Designing a minibinder for ribosomal RNA large subunit methyltransferase H

The binder covers a largely helical surface of ribosomal RNA large subunit methyltransferase H from Myxococcota, where a patch of leucines is bordered by loops and polar side chains. All structures and outcomes here come from computational prediction, and real binding may differ.

Target sequence: MRLRLLAVGKLKQAGLEALVDDYRKRSRALLPIELQWLRDMDGLRAKSPAGSRGSGPRRRVVLDERGQQIDSEALAGWLGSWRDQGVREVDFLIGDAHGFTPADREGADRVLALSKLTLPHRLAQVLLVEQLYRAGTILAGHPYHHR

Starting binder, 69 residues: SMFDQVREHLRKIFAWAVREGFSPELIGVVLEQTLEQEKNIGADVSPEEFAELYEEADRLVEALRRARQ

Structure prediction before any mutation:
């Protein structure tokens, strides 16, 4: 099972890009993470079109402040359950600063909130990659939590 | 004061990031980006006061590194 992080907008900062690359490298042996930047929301929707929820080889997770805030064990639980169901690909969608519509959220398998706190928008990609790496370590039983 | 408000927000972000289990390196980036955003939206905080907030962020991260070793 592979993970796709699909985001509107490049990070545009070498320090943030380096962190994302490091987590993606560490995750290759756990759950491979693909990162793709899209120009706008239409490009994002075209790359990961909405389908019937809970069907087929793909799942879609929309990142939105109105979403479910979960801990790392719960996120690992989602990924583990989907892997056990034969899901091949999980898309994590990060929109622009204006966010997603109600229709976008309704069309997703999950709506995820990284924090209820107001955070700089560009951090969403970095925080998500770290959380996906962490979830992979939990599923594999590797010690990371105590670094 | 606006300084106190920004400082309280920084500390809430730090506490949240520690609870999430983020590495000290990632927490440092989160705090720096938080302060840059406050600065860019025109918070009524002097350059000297922002320097104190950046130094406090560095001290918080360094203390966390030591505590986790």
């Amino acid at each position: 099972m592979r993970l796709r992080l699909l985001a509107v907008g490049k990070l545009k900062q070498a320090g943030l890009e380096a962190l994302v690359d490091d987590y993606r490298k560490r995750s290759r042996a756990l759950l491979p993470i693909e990162l793709q930047w899209l120009r706008d929301m239409d490009g994002l929707r075209a790359k990961s079109p909405a389908g019937s929820r809970g069907s087929g080889p793909r799942r879609r997770v929309v990142l939105d402040e109105r979403g479910q805030q979960i801990d790392s064990e719960a996120l690992a639980g989602w990924l583990g359950s989907w892997r056990d169901q034969g899901v091949r690909e999980v898309d994590f969608l990060i929109g622009d600063a204006h966010g997603f519509t109600p229709a976008d959220r309704e069309g997703a398998d999950r709506v995820l909130a990284l924090s209820k706190l107001t955070l700089p928008h560009r951090l969403a990609q970095v925080l998500l990659v770290e959380q996906l790496y962490r979830a992979g370590t939990i599923l594999a039983g590797h010690p990371y939590h105590h670094r | 004061s606006m300084f106190d408000q920004v400082r309280e927000h920084l500390r809430k972000i730090f506490a949240w990031a520690v609870r999430e289990g983020f590495s000290p390196e990632l927490i440092g980036v989160v705090l720096e980006q938080t302060l840059e955003q406050e600065k860019n939206i025109g918070a009524d905080v002097s350059p000297e006061e922002f320097a104190e907030l950046y130094e406090e962020a560095d001290r918080l991260v360094e203390a966390l590194r030591r505590a986790r070793q």

At the start, the binder's first helix lays I13 and W16 against target L117 and L119. In the following loop, the G21 backbone hydrogen-bonds to target R134, and F22 rests on target L127, E130 and Q131. The second helix presents L26, V29, V30, Q33 and Q37. Mutations always refer to the binder, and each candidate is built on and compared with the template, the best design so far.

1. What does Q33L do in the second helix? It is predicted to be deleterious. Q33 hydrogen-bonds to target Q13 and touches target P120 and L123, whereas the leucine candidate cannot be placed reliably. Leucine has no amide to offer, so the missing hydrogen bond is a plausible cause.

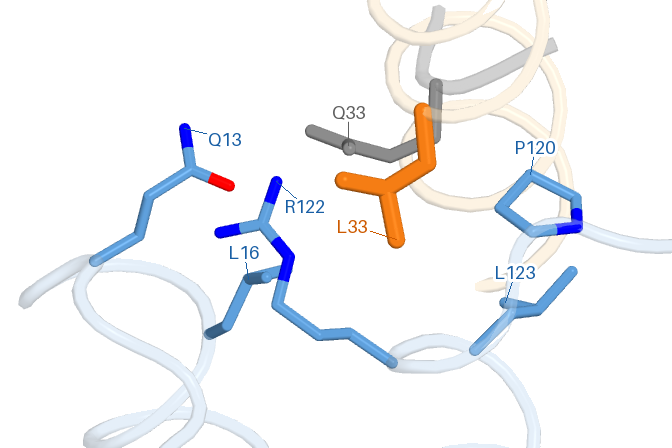
Q33L near target Q13, P120 and L123, with the old side chain gray, the new one orange and target residues blue. These views use one predicted model apiece and draw its polar contacts as dashes; the discussion ignores those that don't recur across predictions.

2. How does I13Y fare in the first helix? It is predicted to be neutral. Tyrosine keeps the contact with target L117 and exchanges packing on target L119 for a hydrogen bond to the target T118 backbone, while binder Q33 loses touch with target L123. Gains and losses may cancel, and the template stays.

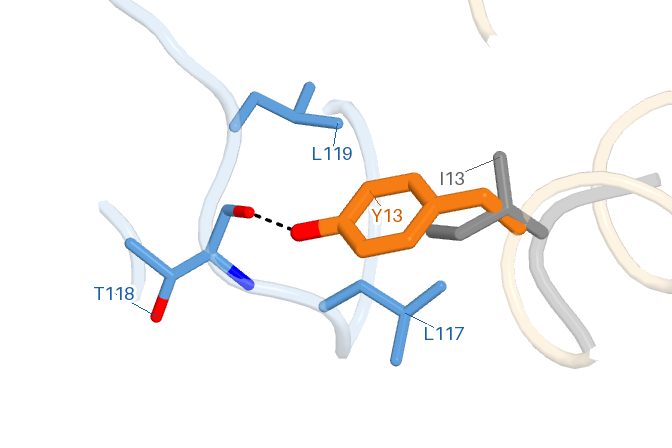
I13Y beside target L117, T118 and L119.

3. What follows from L26V, in the second helix? The modelled interaction gets much weaker. L26 lies against target L127 and E130, but with valine no dependable binding arrangement emerges. One carbon shorter, valine probably cannot fill the same space.

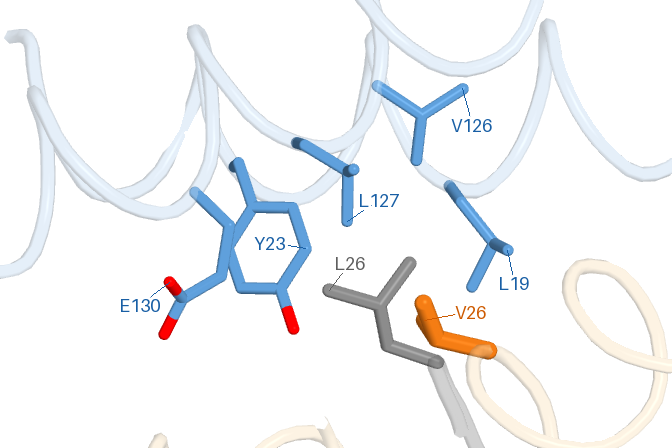
L26V among target L19, Y23, L127 and E130.

4. What happens when I13V is paired with the loop mutation S23P? The candidate is predicted to bind more tightly and becomes the template. V13 retains target L119 but gives up target L117. Serine only grazes target Y23, and proline brushes that residue and a few more, including target E130 and R134. Proline may stiffen the loop, but neither mutation can be credited alone.

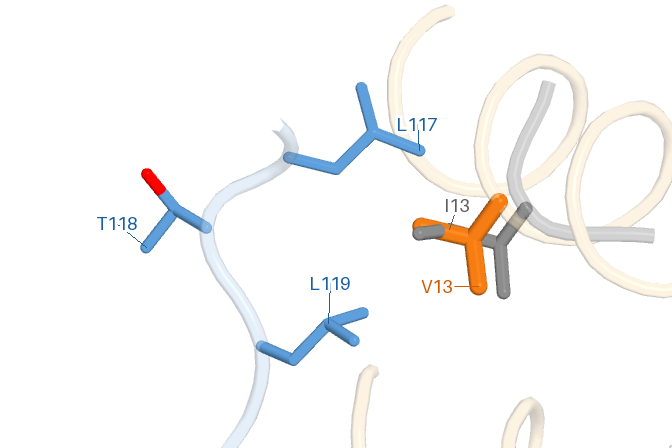
I13V beside target L117, T118 and L119.

5. How do Q33L and Q37H behave together? They are predicted to destabilize the complex severely. In the template, Q33 bonds to target Q13 and both glutamines meet target P120; the candidate has no trustworthy placement. Q33L was already unfavorable alone, though histidine's share cannot be separated here.

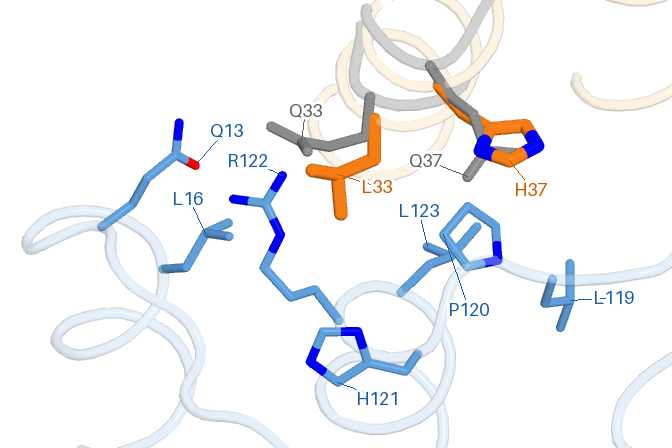
Q33L and Q37H near target Q13, P120 and L123.

6. What comes of H9R in the first helix with V29I in the second? This is a far poorer predicted binder. Arginine preserves histidine's hydrogen bond to the target T118 backbone but loses the packing on that residue. V29 rests on target L19, whereas isoleucine only skims target L16 and L19. Binder P23 gains contact with target E130. Looser packing may explain the decline, but either mutation could be responsible.

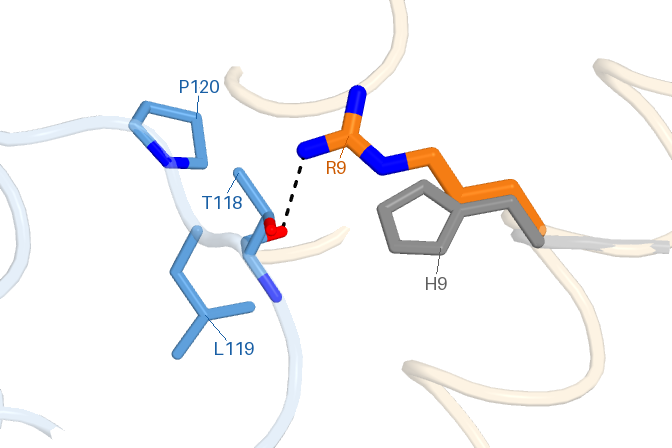
H9R beside target T118, L119 and P120.

7. What is the effect of L26I? The modelled interaction gets stronger, and I26 enters the template. Isoleucine keeps target E130 and trades target L127 for L19 and Y23. Nearby, binder P23 settles against target E130, binder E25 hydrogen-bonds to target Y23, and binder V29 reaches target L16. Branching nearer the backbone at leucine's size seems to seat the helix better; valine shares that branching but lacks the reach.

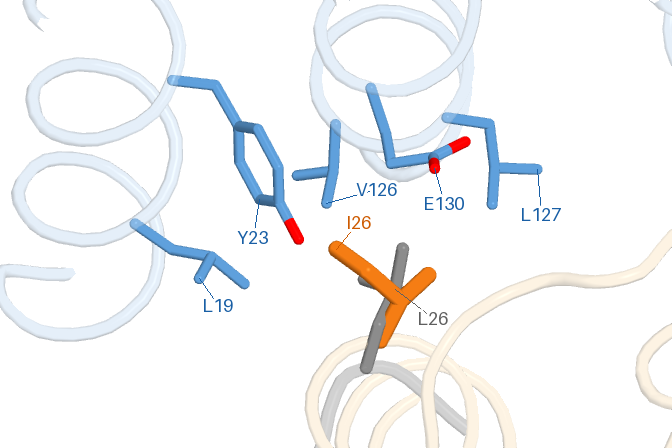
L26I among target L19, Y23, L127 and E130.

8. How does Q37H fare alone? It is predicted to bind more weakly, so glutamine stays. Both side chains lie against target P120, and the contacts do not explain the difference.

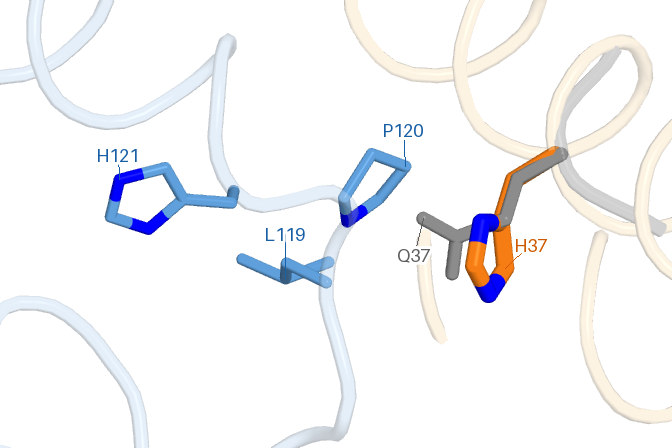
Q37H beside target L119, P120 and H121.

9. What does E25A do in the second helix? It is predicted to be strongly deleterious. E25 hydrogen-bonds to target Y23, and with alanine the binder's position becomes uncertain. A methyl group cannot accept a bond from the tyrosine hydroxyl, which suggests that this polar link helps anchor the helix.

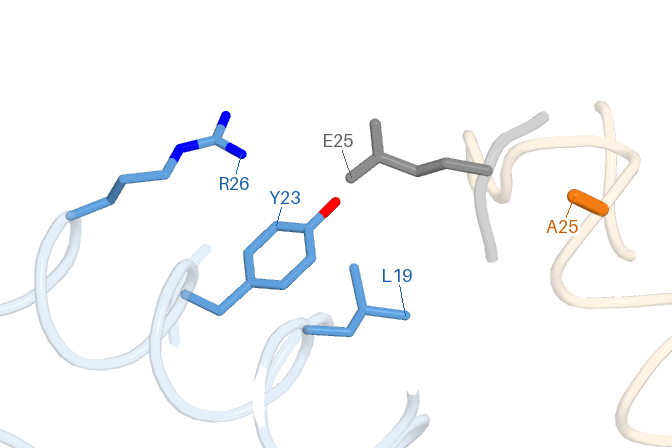
E25A, laid onto the earlier design's pose, near target L19, Y23 and R26.

10. What results from W16V and E20W, both in the first helix? The modelled interaction gets far weaker. W16 spreads across target S115, L117 and L119, while E20 has no lasting partner; the candidate yields no reliable complex. Losing the broad indole ring is a likely cause, but the new bulk at position 20 may also interfere.

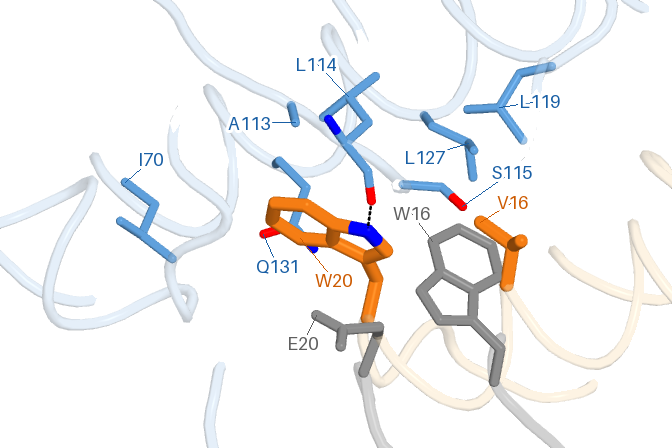
W16V and E20W near target I70, S115, L119 and L127.

11. What about E20K? It is predicted to stabilize the complex and is carried forward. Where glutamate made no consistent contact, lysine hydrogen-bonds to the target I70 backbone. Its amine can donate to a backbone carbonyl, as a carboxylate cannot, and its positive charge may suit the neighboring target D71.

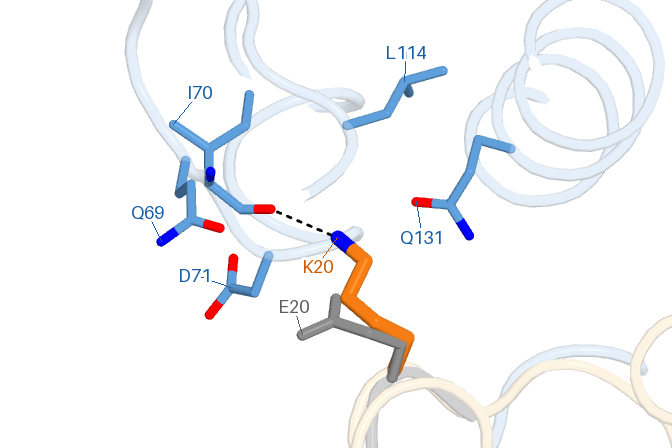
E20K near target I70, D71 and Q131.

12. How does K12R, in the first helix, combine with Q33D? The pair is predicted to bind much more weakly. Lysine and arginine alike only graze target L117. D33 keeps target L123, adds target P120 and forms a salt bridge with target R122, but loses the hydrogen bond to target Q13. That loss would fit the Q33L result, although an effect of K12R cannot be excluded.

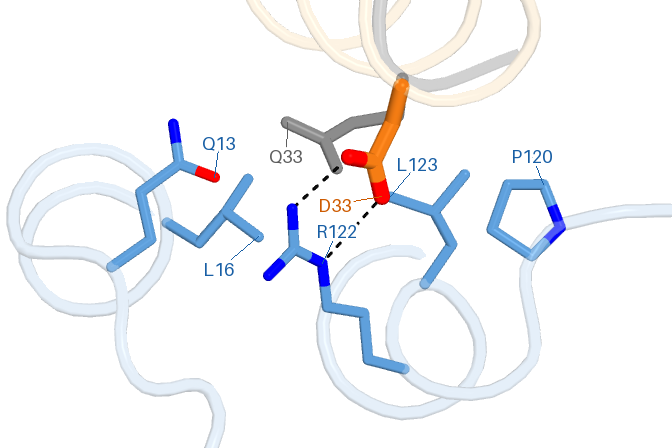
Q33D near target Q13, P120, R122 and L123.

13. What does I26K bring? It is predicted to destabilize the complex greatly. I26 nestles among target L19, Y23 and E130, while the lysine candidate finds no convincing fit. Although target E130 offers an opposite charge, burying an amine in these largely nonpolar surroundings is probably too costly.

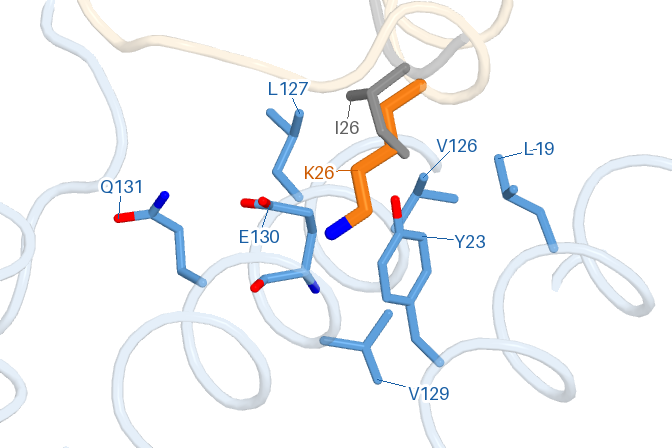
I26K, laid onto the earlier design's pose, among target L19, Y23, L127 and E130.

14. How does K20R compare with the template? Predicted binding is essentially unchanged, and lysine stays. Arginine keeps the hydrogen bond to the target I70 backbone and adds another to target Q131. Either long, positive donor appears to serve, with no clear return from the extra bond.

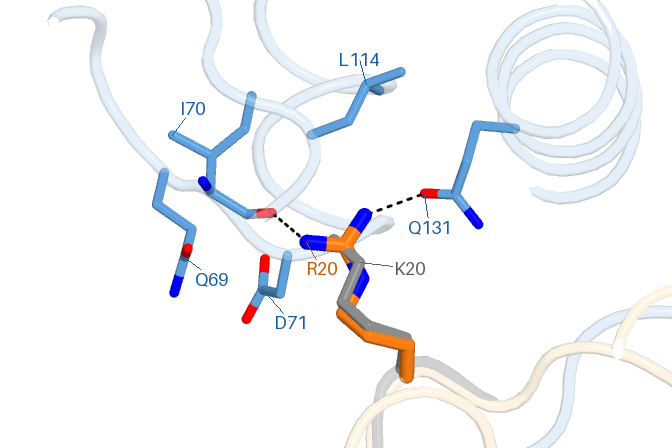
K20R near target I70, D71 and Q131.

15. What happens with K20E and the loop mutation F22I? The candidate is a much poorer predicted binder. Glutamate gives up the bond to target I70, and isoleucine retains only target L127, losing phenylalanine's contacts with target E130 and Q131. Elsewhere, binder I26 gains target V126 and binder H9 stops packing on target T118. K20E undoes an earlier gain, and the missing aromatic ring may add to the cost.

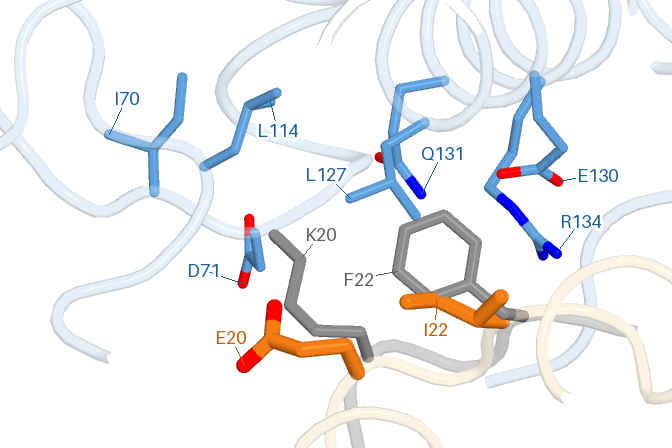
K20E and F22I near target I70, L127, E130 and Q131.

16. What is the outcome of H9S? It is predicted to be neutral, leaving the template unchanged. Serine keeps neither histidine's backbone hydrogen bond to target T118 nor its packing there. Those contacts therefore seem dispensable, and lost T118 packing alone is unlikely to explain candidate 6.

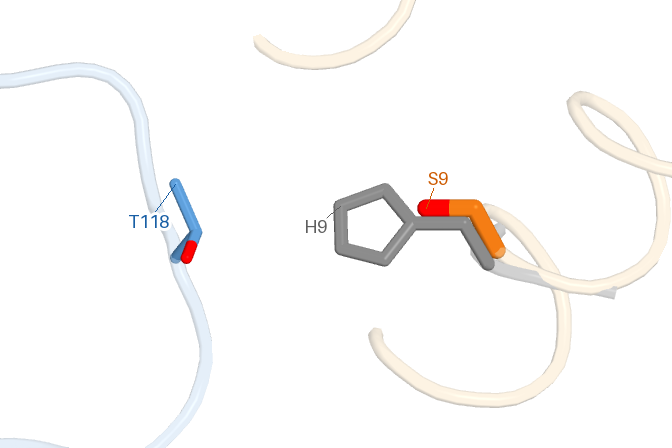
H9S beside target T118.

17. What does V13E do? The modelled interaction weakens sharply. Valine sits against target L119, whereas glutamate scarcely reaches target L117. Binder H9 also loses its hold on target T118, and binder W16 loses target L117. Since valine, isoleucine and tyrosine are all accommodated, the likely problem is a charge beside the leucines.

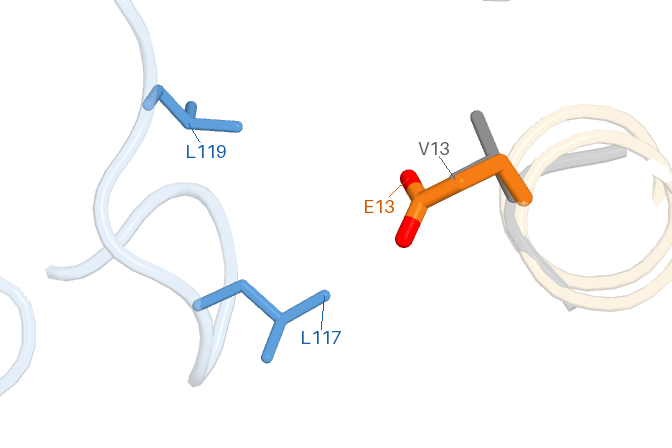
V13E beside target L117 and L119.

The best design overall is candidate 11, carrying I13V, E20K, S23P and L26I. It is a far better predicted binder than the start, and its interface is modelled with confidence.

Final sequence: SMFDQVREHLRKVFAWAVRKGFPPEIIGVVLEQTLEQEKNIGADVSPEEFAELYEEADRLVEALRRARQ

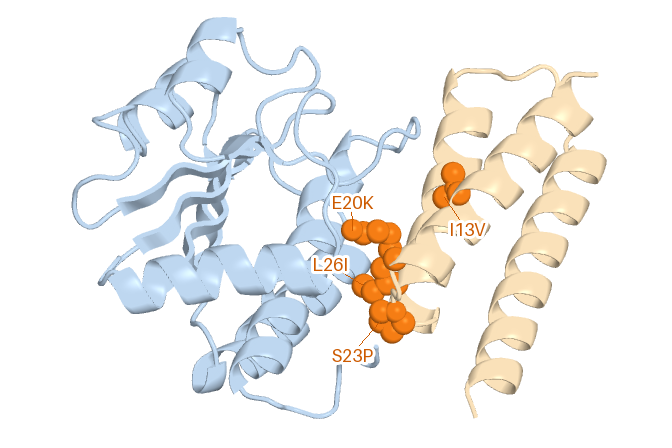
The whole final complex, with the target pale blue, the binder pale orange and side chains that differ from the start as orange spheres.

For this target, the predictions favor a nonpolar center with hydrogen bonds at its edges. Binder position 26 does best with isoleucine against target L19, Y23 and E130, and position 13 suits an uncharged, largely hydrophobic side chain by target L117 and L119. Binder W16 and F22 supply broad aromatic contacts, though each was replaced only alongside another mutation. Binder V29 and V30 cover target L16 and L123, and the loop holds the G21 backbone against target R134 and P23 against target E130.

At the edges, the predictions favor lysine or arginine at binder position 20 for the target I70 backbone, glutamate at 25 for target Y23, and glutamine at 33 and 37 for target Q13 and P120. Position 9 tolerates serine. They disfavor valine or lysine at 26, glutamate at 13 or 20, alanine at 25, leucine at 33 and histidine at 37.